Mutating a nanobody against a Shouchella flagellar protein

The target is a flagellar protein from Shouchella: MAELANCQKCGAVFVKNIHSICRSCHEEEERCFQKVNQFLRKRENRSATKQEVVDGTGVSYDMVQTLIRKGRLQLRHFPNLYNICERCKQRTKEPWICHSCREEMKRDLANSEQQSKPAKRIDGEQRSSYRLQETLHKKNE

The starting nanobody, numbered sequentially rather than by an antibody scheme, is: QLQLVESGGGLVQAGGSMRLSCAASRNTAIMLMGWHRQAPGKQRELVAKIHLTLTDYADSVKGRFTISRDNTKNTVYLQMNSLKVEDTAVYYCAAVDFIESEMYWGQGTQVTVSS

Here is the predicted structure of the unmutated complex.
Amino acid sequence: MAELANCQKCGAVFVKNIHSICRSCHEEEERCFQKVNQFLRKRENRSATKQEVVDGTGVSYDMVQTLIRKGRLQLRHFPNLYNICERCKQRTKEPWICHSCREEMKRDLANSEQQSKPAKRIDGEQRSSYRLQETLHKKNE
Amino acid sequence: QLQLVESGGGLVQAGGSMRLSCAASRNTAIMLMGWHRQAPGKQRELVAKIHLTLTDYADSVKGRFTISRDNTKNTVYLQMNSLKVEDTAVYYCAAVDFIESEMYWGQGTQVTVSS
């Protein structure tokens, strides 16, 4: 049977689906996306900041930020639209963290996993881990 | 593919304390974990977030709430002290997987602070 959930946006009870928000909130999100998209497709608006998008469309700042984070806008086309990396706090076109922080996290995970493993059959297991570690070293060089 | 289950909510008197838990179905150590809340008639707001050792809090809860994690149990906690009636809300756990750019939510737990 269908599982019920509360909408993460408005709190309304809805039938659980692949979205965390109800149909009404999802449709509002779609309406806002169309307004923002139409605004940004105009040549004179291509360089708009988030606040200029808000001012020009009437779409709330939080909604504009949501659309950007969900990847609805291809940010590489809009020089003054960006996210703030959750790790380093610098500007990025990536949804949550910048590319360099993502690569650093991948390296940190690999290093932590290597250091936490016992040195059993070091030659065999270490060689597999060494290929991953070697790739990281080459990127640093 | 990530399940988040909140627990620990309930009724508490103002000035009291409560600890919420969020159990994850798999490893969340490198994810951005957070607590959000939604009071009746209001929009959901971020309360606290943690990524690795970095924490951040909404101004309204700074000094009263503490987010922490136990990666051996795949569990994130929200310790809520000096509770106010204004803290009454449904509290939701969220996780952001930065590698896959995916966000996951729990179903929420009710916190009610009575005067």

All structures and binding outcomes here are computed predictions, not measurements.

What does Ile30Tyr do in the binder's CDR1, where isoleucine rests on the target's helical Met105 and Leu109? The ranking is essentially unchanged, so the start remains the baseline, the best design so far. Tyrosine keeps both partners, but the binder shifts and loses contacts with target Lys9, Cys10 and Trp96, perhaps cancelling any benefit.

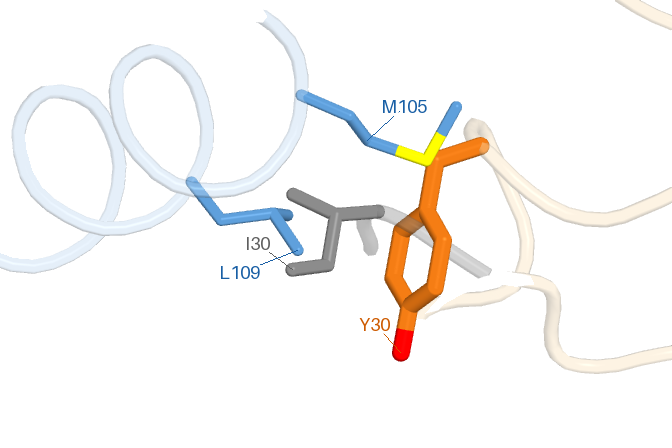
Ile30Tyr beside target Met105 and Leu109, with the old side chain gray, the new one orange and target residues blue. Each close-up shows one of several predicted models, with close polar atoms joined by dashes; only those that persist from model to model count as bonds in the text.

How does His51Leu fare in CDR2, where histidine lies against target Arg87 and Met105? It is disfavored by the calculation and dropped. No reliable pose emerges, so contacts cannot explain why.

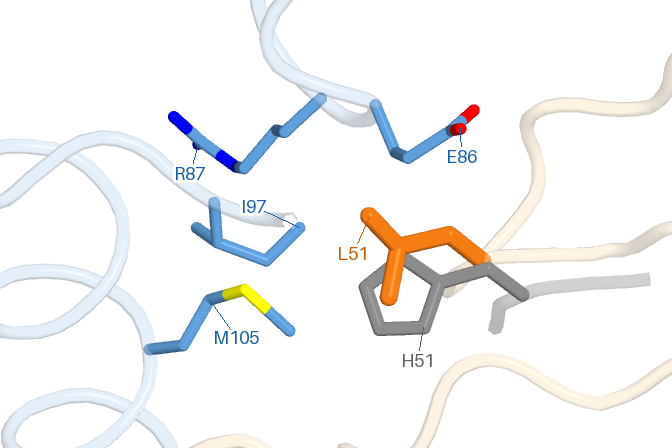
His51Leu with target Glu86, Arg87, Ile97 and Met105.

What follows from Met103Glu, which puts a charge on a CDR3 residue touching target Trp96? The predicted effect is positive, and this becomes the baseline. Glutamate still meets Trp96, plausibly through its methylene groups while its charged tip stays in water, though that unchanged contact does not explain the gain.

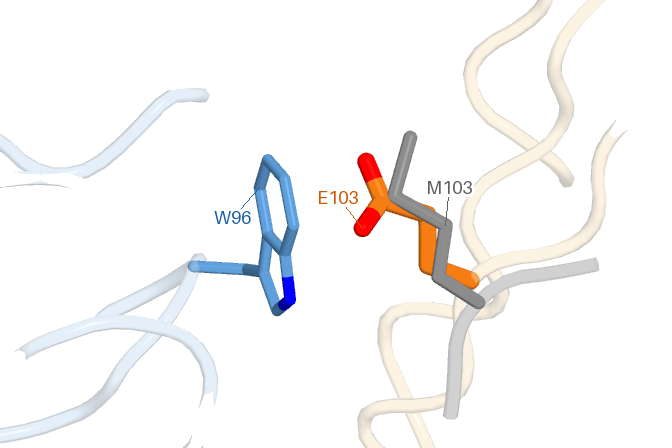
Met103Glu beside target Trp96.

What if Leu52Met, Leu54Tyr and Phe98Tyr come together? Binder Leu52 grazes target Arg87, and binder Leu54 has no steady partner. Binder Phe98 sits among target Glu86, Arg87, Trp96, Ile97 and Met105, with a backbone hydrogen bond to Arg102. The variant ranks far worse and is discarded. It cannot be placed reliably; a hydroxyl may fit poorly at the crowded position 98, but no mutation is isolated.

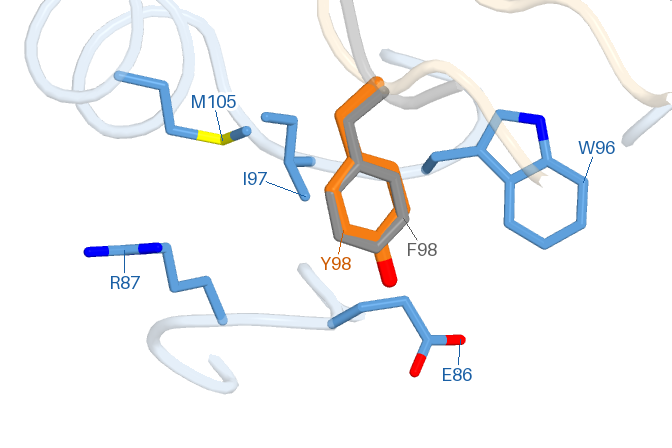
Phe98Tyr among target Glu86, Arg87, Trp96, Ile97 and Met105.

How does Leu32Tyr rank, given that this CDR1 leucine only brushes target Glu86? It is predicted to weaken binding, so leucine stays. Tyrosine makes no more of that contact and the binder moves, suggesting that the ring is awkward to accommodate.

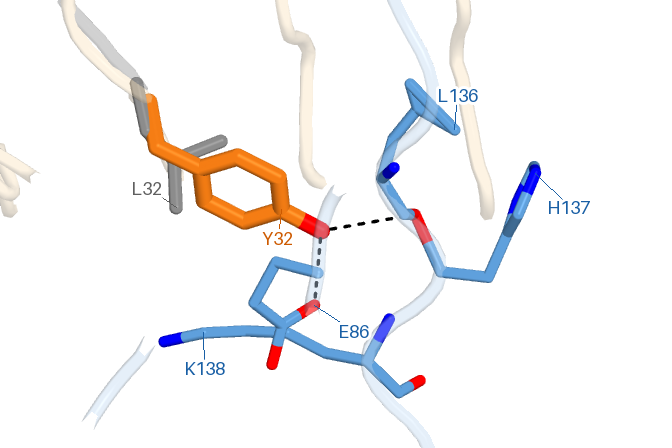
Leu32Tyr with target Glu86, Leu136, His137 and Lys138.

What happens when His51Leu is joined by Phe98Val and Glu100Lys? In the baseline, binder His51 lightly touches target Arg87 and Met105, binder Phe98 lies against target Glu86, Arg87, Trp96, Ile97 and Met105, and binder Glu100 grazes target Arg102. The step is favored by the calculation, and all three mutations carry forward.

Val98 keeps the target's hydrophobic Trp96, Ile97 and Met105 and the backbone bond to Arg102, while Leu51 takes over target Glu86 and Arg87. Lys100 only skims target Arg102. Binder Leu32 gains target Trp96, and binder Ser101 loses its hydrogen bond to target Arg102. Since His51Leu alone ranks worse, the smaller valine may make room for the leucine, although the charge reversal could also contribute.

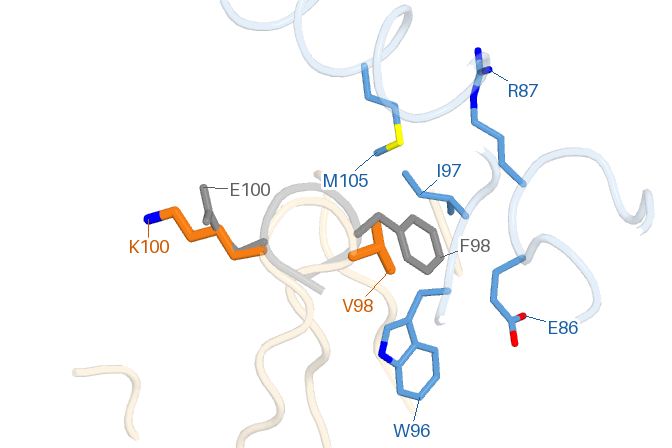
Phe98Val and Glu100Lys with target Glu86, Arg87, Trp96, Ile97 and Met105.

What comes of Ser101Tyr, at a CDR3 serine in slight contact with target Pro95, Trp96 and Arg102? The predicted effect is neutral, and serine is retained. Tyrosine lies against target Pro95 and Trp96 and hydrogen-bonds to Glu94, but these contacts may only repay the cost of ordering a larger side chain and displacing water.

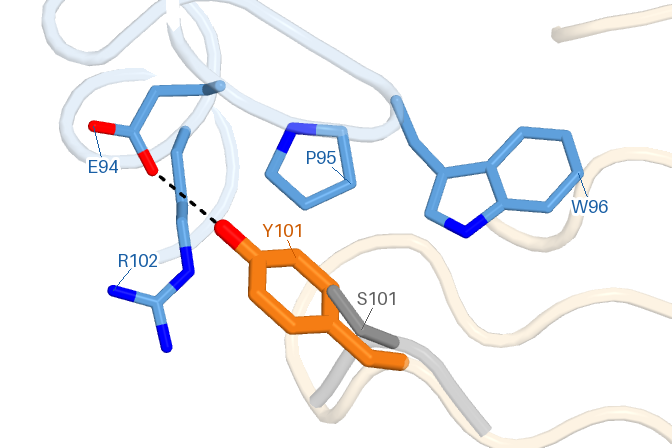
Ser101Tyr near target Glu94, Pro95, Trp96 and Arg102.

How do Leu32Gly, Leu54Phe and Ser101Asp act together? Binder Leu32 now contacts target Glu86 and Trp96, binder Leu54 leans on target Arg87, and binder Ser101 skims target Pro95, Trp96 and Arg102. The predicted loss is large, and the baseline holds. No dependable pose results. Glycine removes a packing side chain, which is one possible cause among the three changes.

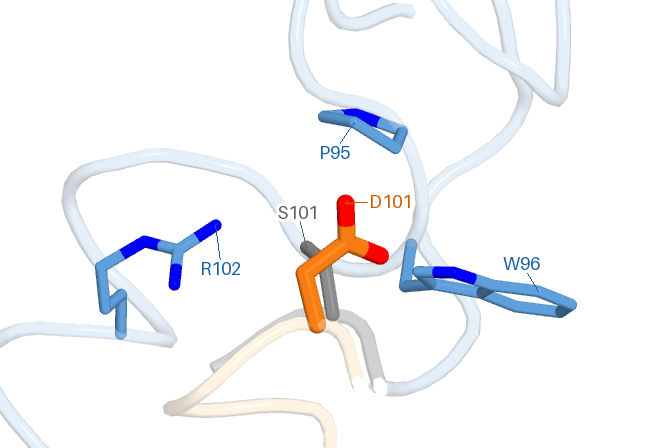
Ser101Asp, overlaid on the baseline pose, near target Pro95, Trp96 and Arg102.

What about Ile99Trp, Ser101Trp and Glu103Ile, all in CDR3? Ile99 rests on target Met105 and Lys106, with a backbone bond to Arg102. Ser101 brushes the surface around target Trp96, which binder Glu103 also contacts. The set is strongly disfavored by the calculation and left behind. The binder's placement is uncertain; two tryptophans might overcrowd the loop, and the previously favored glutamate is also gone.

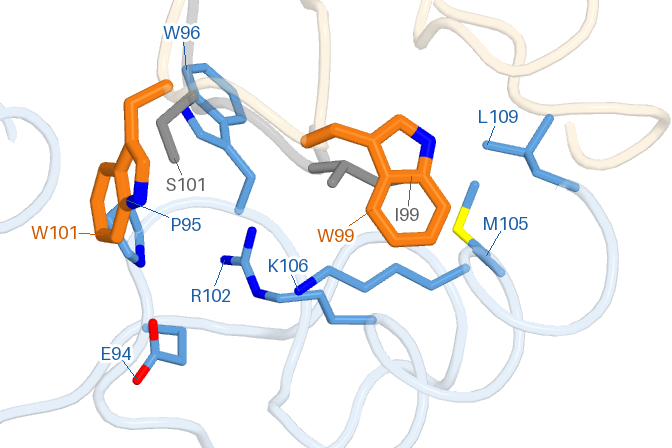
Ile99Trp and Ser101Trp, overlaid on the baseline pose, with target residues including Trp96, Arg102, Met105 and Lys106.

What does Ile30Tyr do in the present baseline, where isoleucine touches only target Leu109? It is predicted to strengthen binding and is kept. Tyrosine stretches along the target helix over Met105, Asp108, Leu109 and Ser112, a mixed surface that plausibly suits a ring with a polar tip. The same mutation makes no clear difference in the first step, so its value appears to depend on the intervening changes.

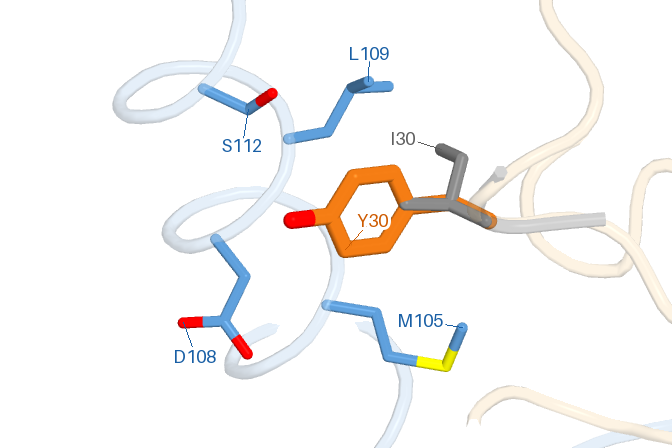
Ile30Tyr with target Met105, Asp108, Leu109 and Ser112.

How does Leu51Asp fare, where the binder's leucine lies against target Glu86 and Arg87? It ranks far worse, and leucine remains. Aspartate scarcely reaches Arg87, the pose changes, and binder Tyr30 loses target Met105, Asp108 and Ser112. New contacts from binder Leu52 to target Met105 and binder Trp105 to target Gln8 do not compensate. A short carboxylate probably packs poorly here and may be repelled by Glu86.

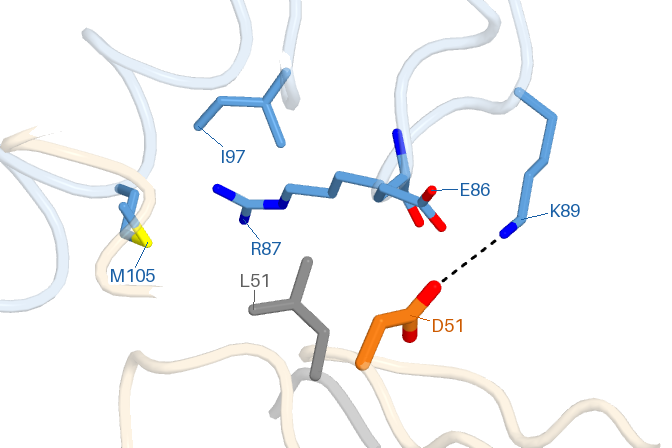
Leu51Asp with target Glu86, Arg87, Lys89, Ile97 and Met105.

What is the effect of Leu32Asp, at the leucine touching target Glu86 and Trp96? The predicted effect is negative, so the baseline stands. Aspartate gives up that packing and puts its negative charge near Glu86, a likely repulsion. The binder shifts, and its Tyr30 leaves target Ser112.

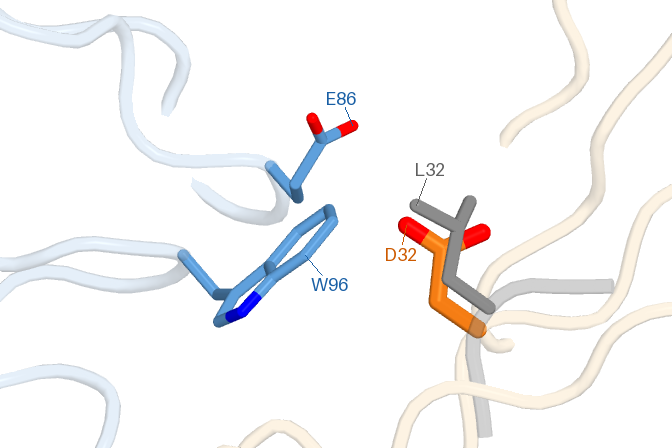
Leu32Asp beside target Glu86 and Trp96.

Where do Leu32Trp, Val98Gln and Ser101Trp lead? Leu32 meets target Glu86 and Trp96, Val98 covers target Trp96, Ile97 and Met105, and Ser101 grazes the edge of that patch. They are predicted to weaken binding greatly, and none is kept. Without a trustworthy pose, crowding and a polar amide on a hydrophobic surface are only candidate explanations.

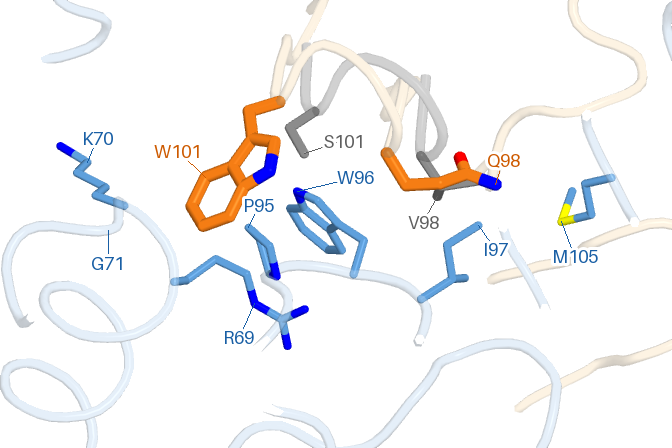
Ser101Trp and Val98Gln, overlaid on the baseline pose, with target residues including Pro95, Trp96, Ile97 and Met105.

How do Val96Ile, Val98Ile and Ser101Gly compare with the baseline? Both binder valines contact target Trp96, which the serine brushes, and Val98 also meets target Ile97, Met105 and Arg102. The variant ranks worse and is set aside. The isoleucines keep the hydrophobic partners, but position 98 loses its backbone bond to Arg102. Binder Glu103 also leaves target Trp96, and binder Tyr30 leaves target Ser112. Extra bulk or glycine's flexibility may disturb the loop.

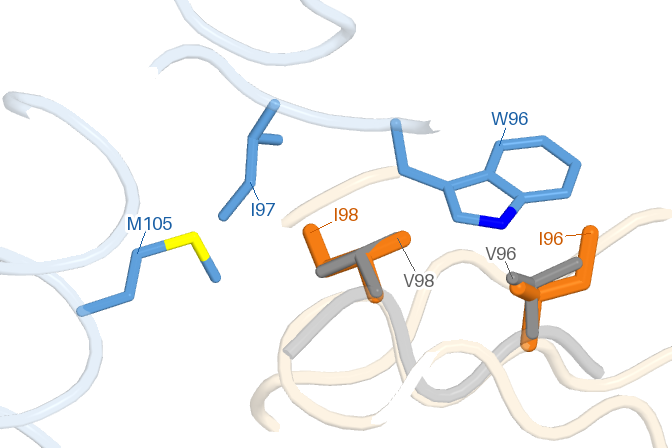
Val98Ile and Val96Ile with target Trp96, Ile97 and Met105.

What results from Leu32His, Leu54Phe and Val96Leu? Leu32 rests on target Glu86 and Trp96, Leu54 on target Arg87, and binder Val96 on target Trp96. The step brings a large predicted loss and is not adopted. No convincing pose forms, so disturbed packing is a guess, and no single mutation can be blamed.

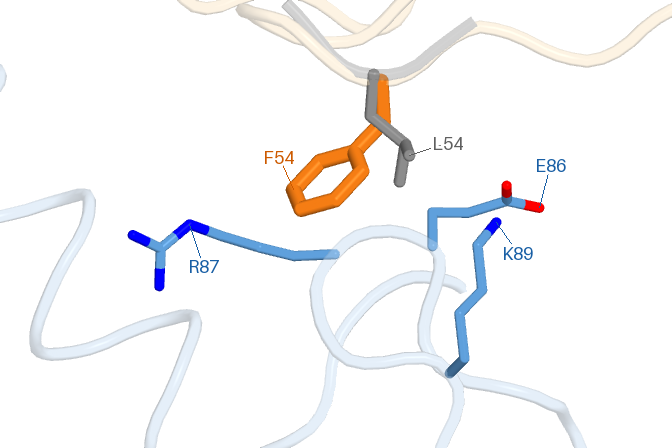
Leu54Phe, overlaid on the baseline pose, near target Glu86, Arg87 and Lys89.

The best design carries Ile30Tyr, His51Leu, Phe98Val, Glu100Lys and Met103Glu. It ranks far better than the start, and its interface is predicted with moderate confidence.

Its sequence is: QLQLVESGGGLVQAGGSMRLSCAASRNTAYMLMGWHRQAPGKQRELVAKILLTLTDYADSVKGRFTISRDNTKNTVYLQMNSLKVEDTAVYYCAAVDVIKSEEYWGQGTQVTVSS

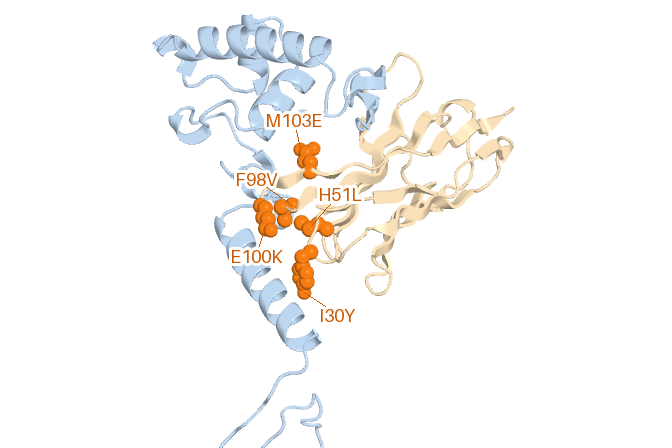
The final complex, with the target pale blue, the binder pale orange and side chains that differ from the start as orange spheres.

Against this target, the predictions favor compact hydrophobic side chains around Trp96, Ile97 and Met105, supplied by binder Leu32, Val96 and Val98, with Glu103 alongside. Binder Val98 and Ile99 make backbone hydrogen bonds to target Arg102. At the target's Glu86 and Arg87, the modelled binder packs with Leu51 and Leu54 and forms a salt bridge from its Lys49 to the glutamate. Leu51 is favored in company with Val98 and Lys100, and in that setting so is Tyr30 along the target helix.

The predictions disfavor aspartate at binder positions 32 and 51, tyrosine at 32, and the tested combinations that add bulk at 96, 98 or 99. Tyrosine at 101 adds contacts without any predicted gain.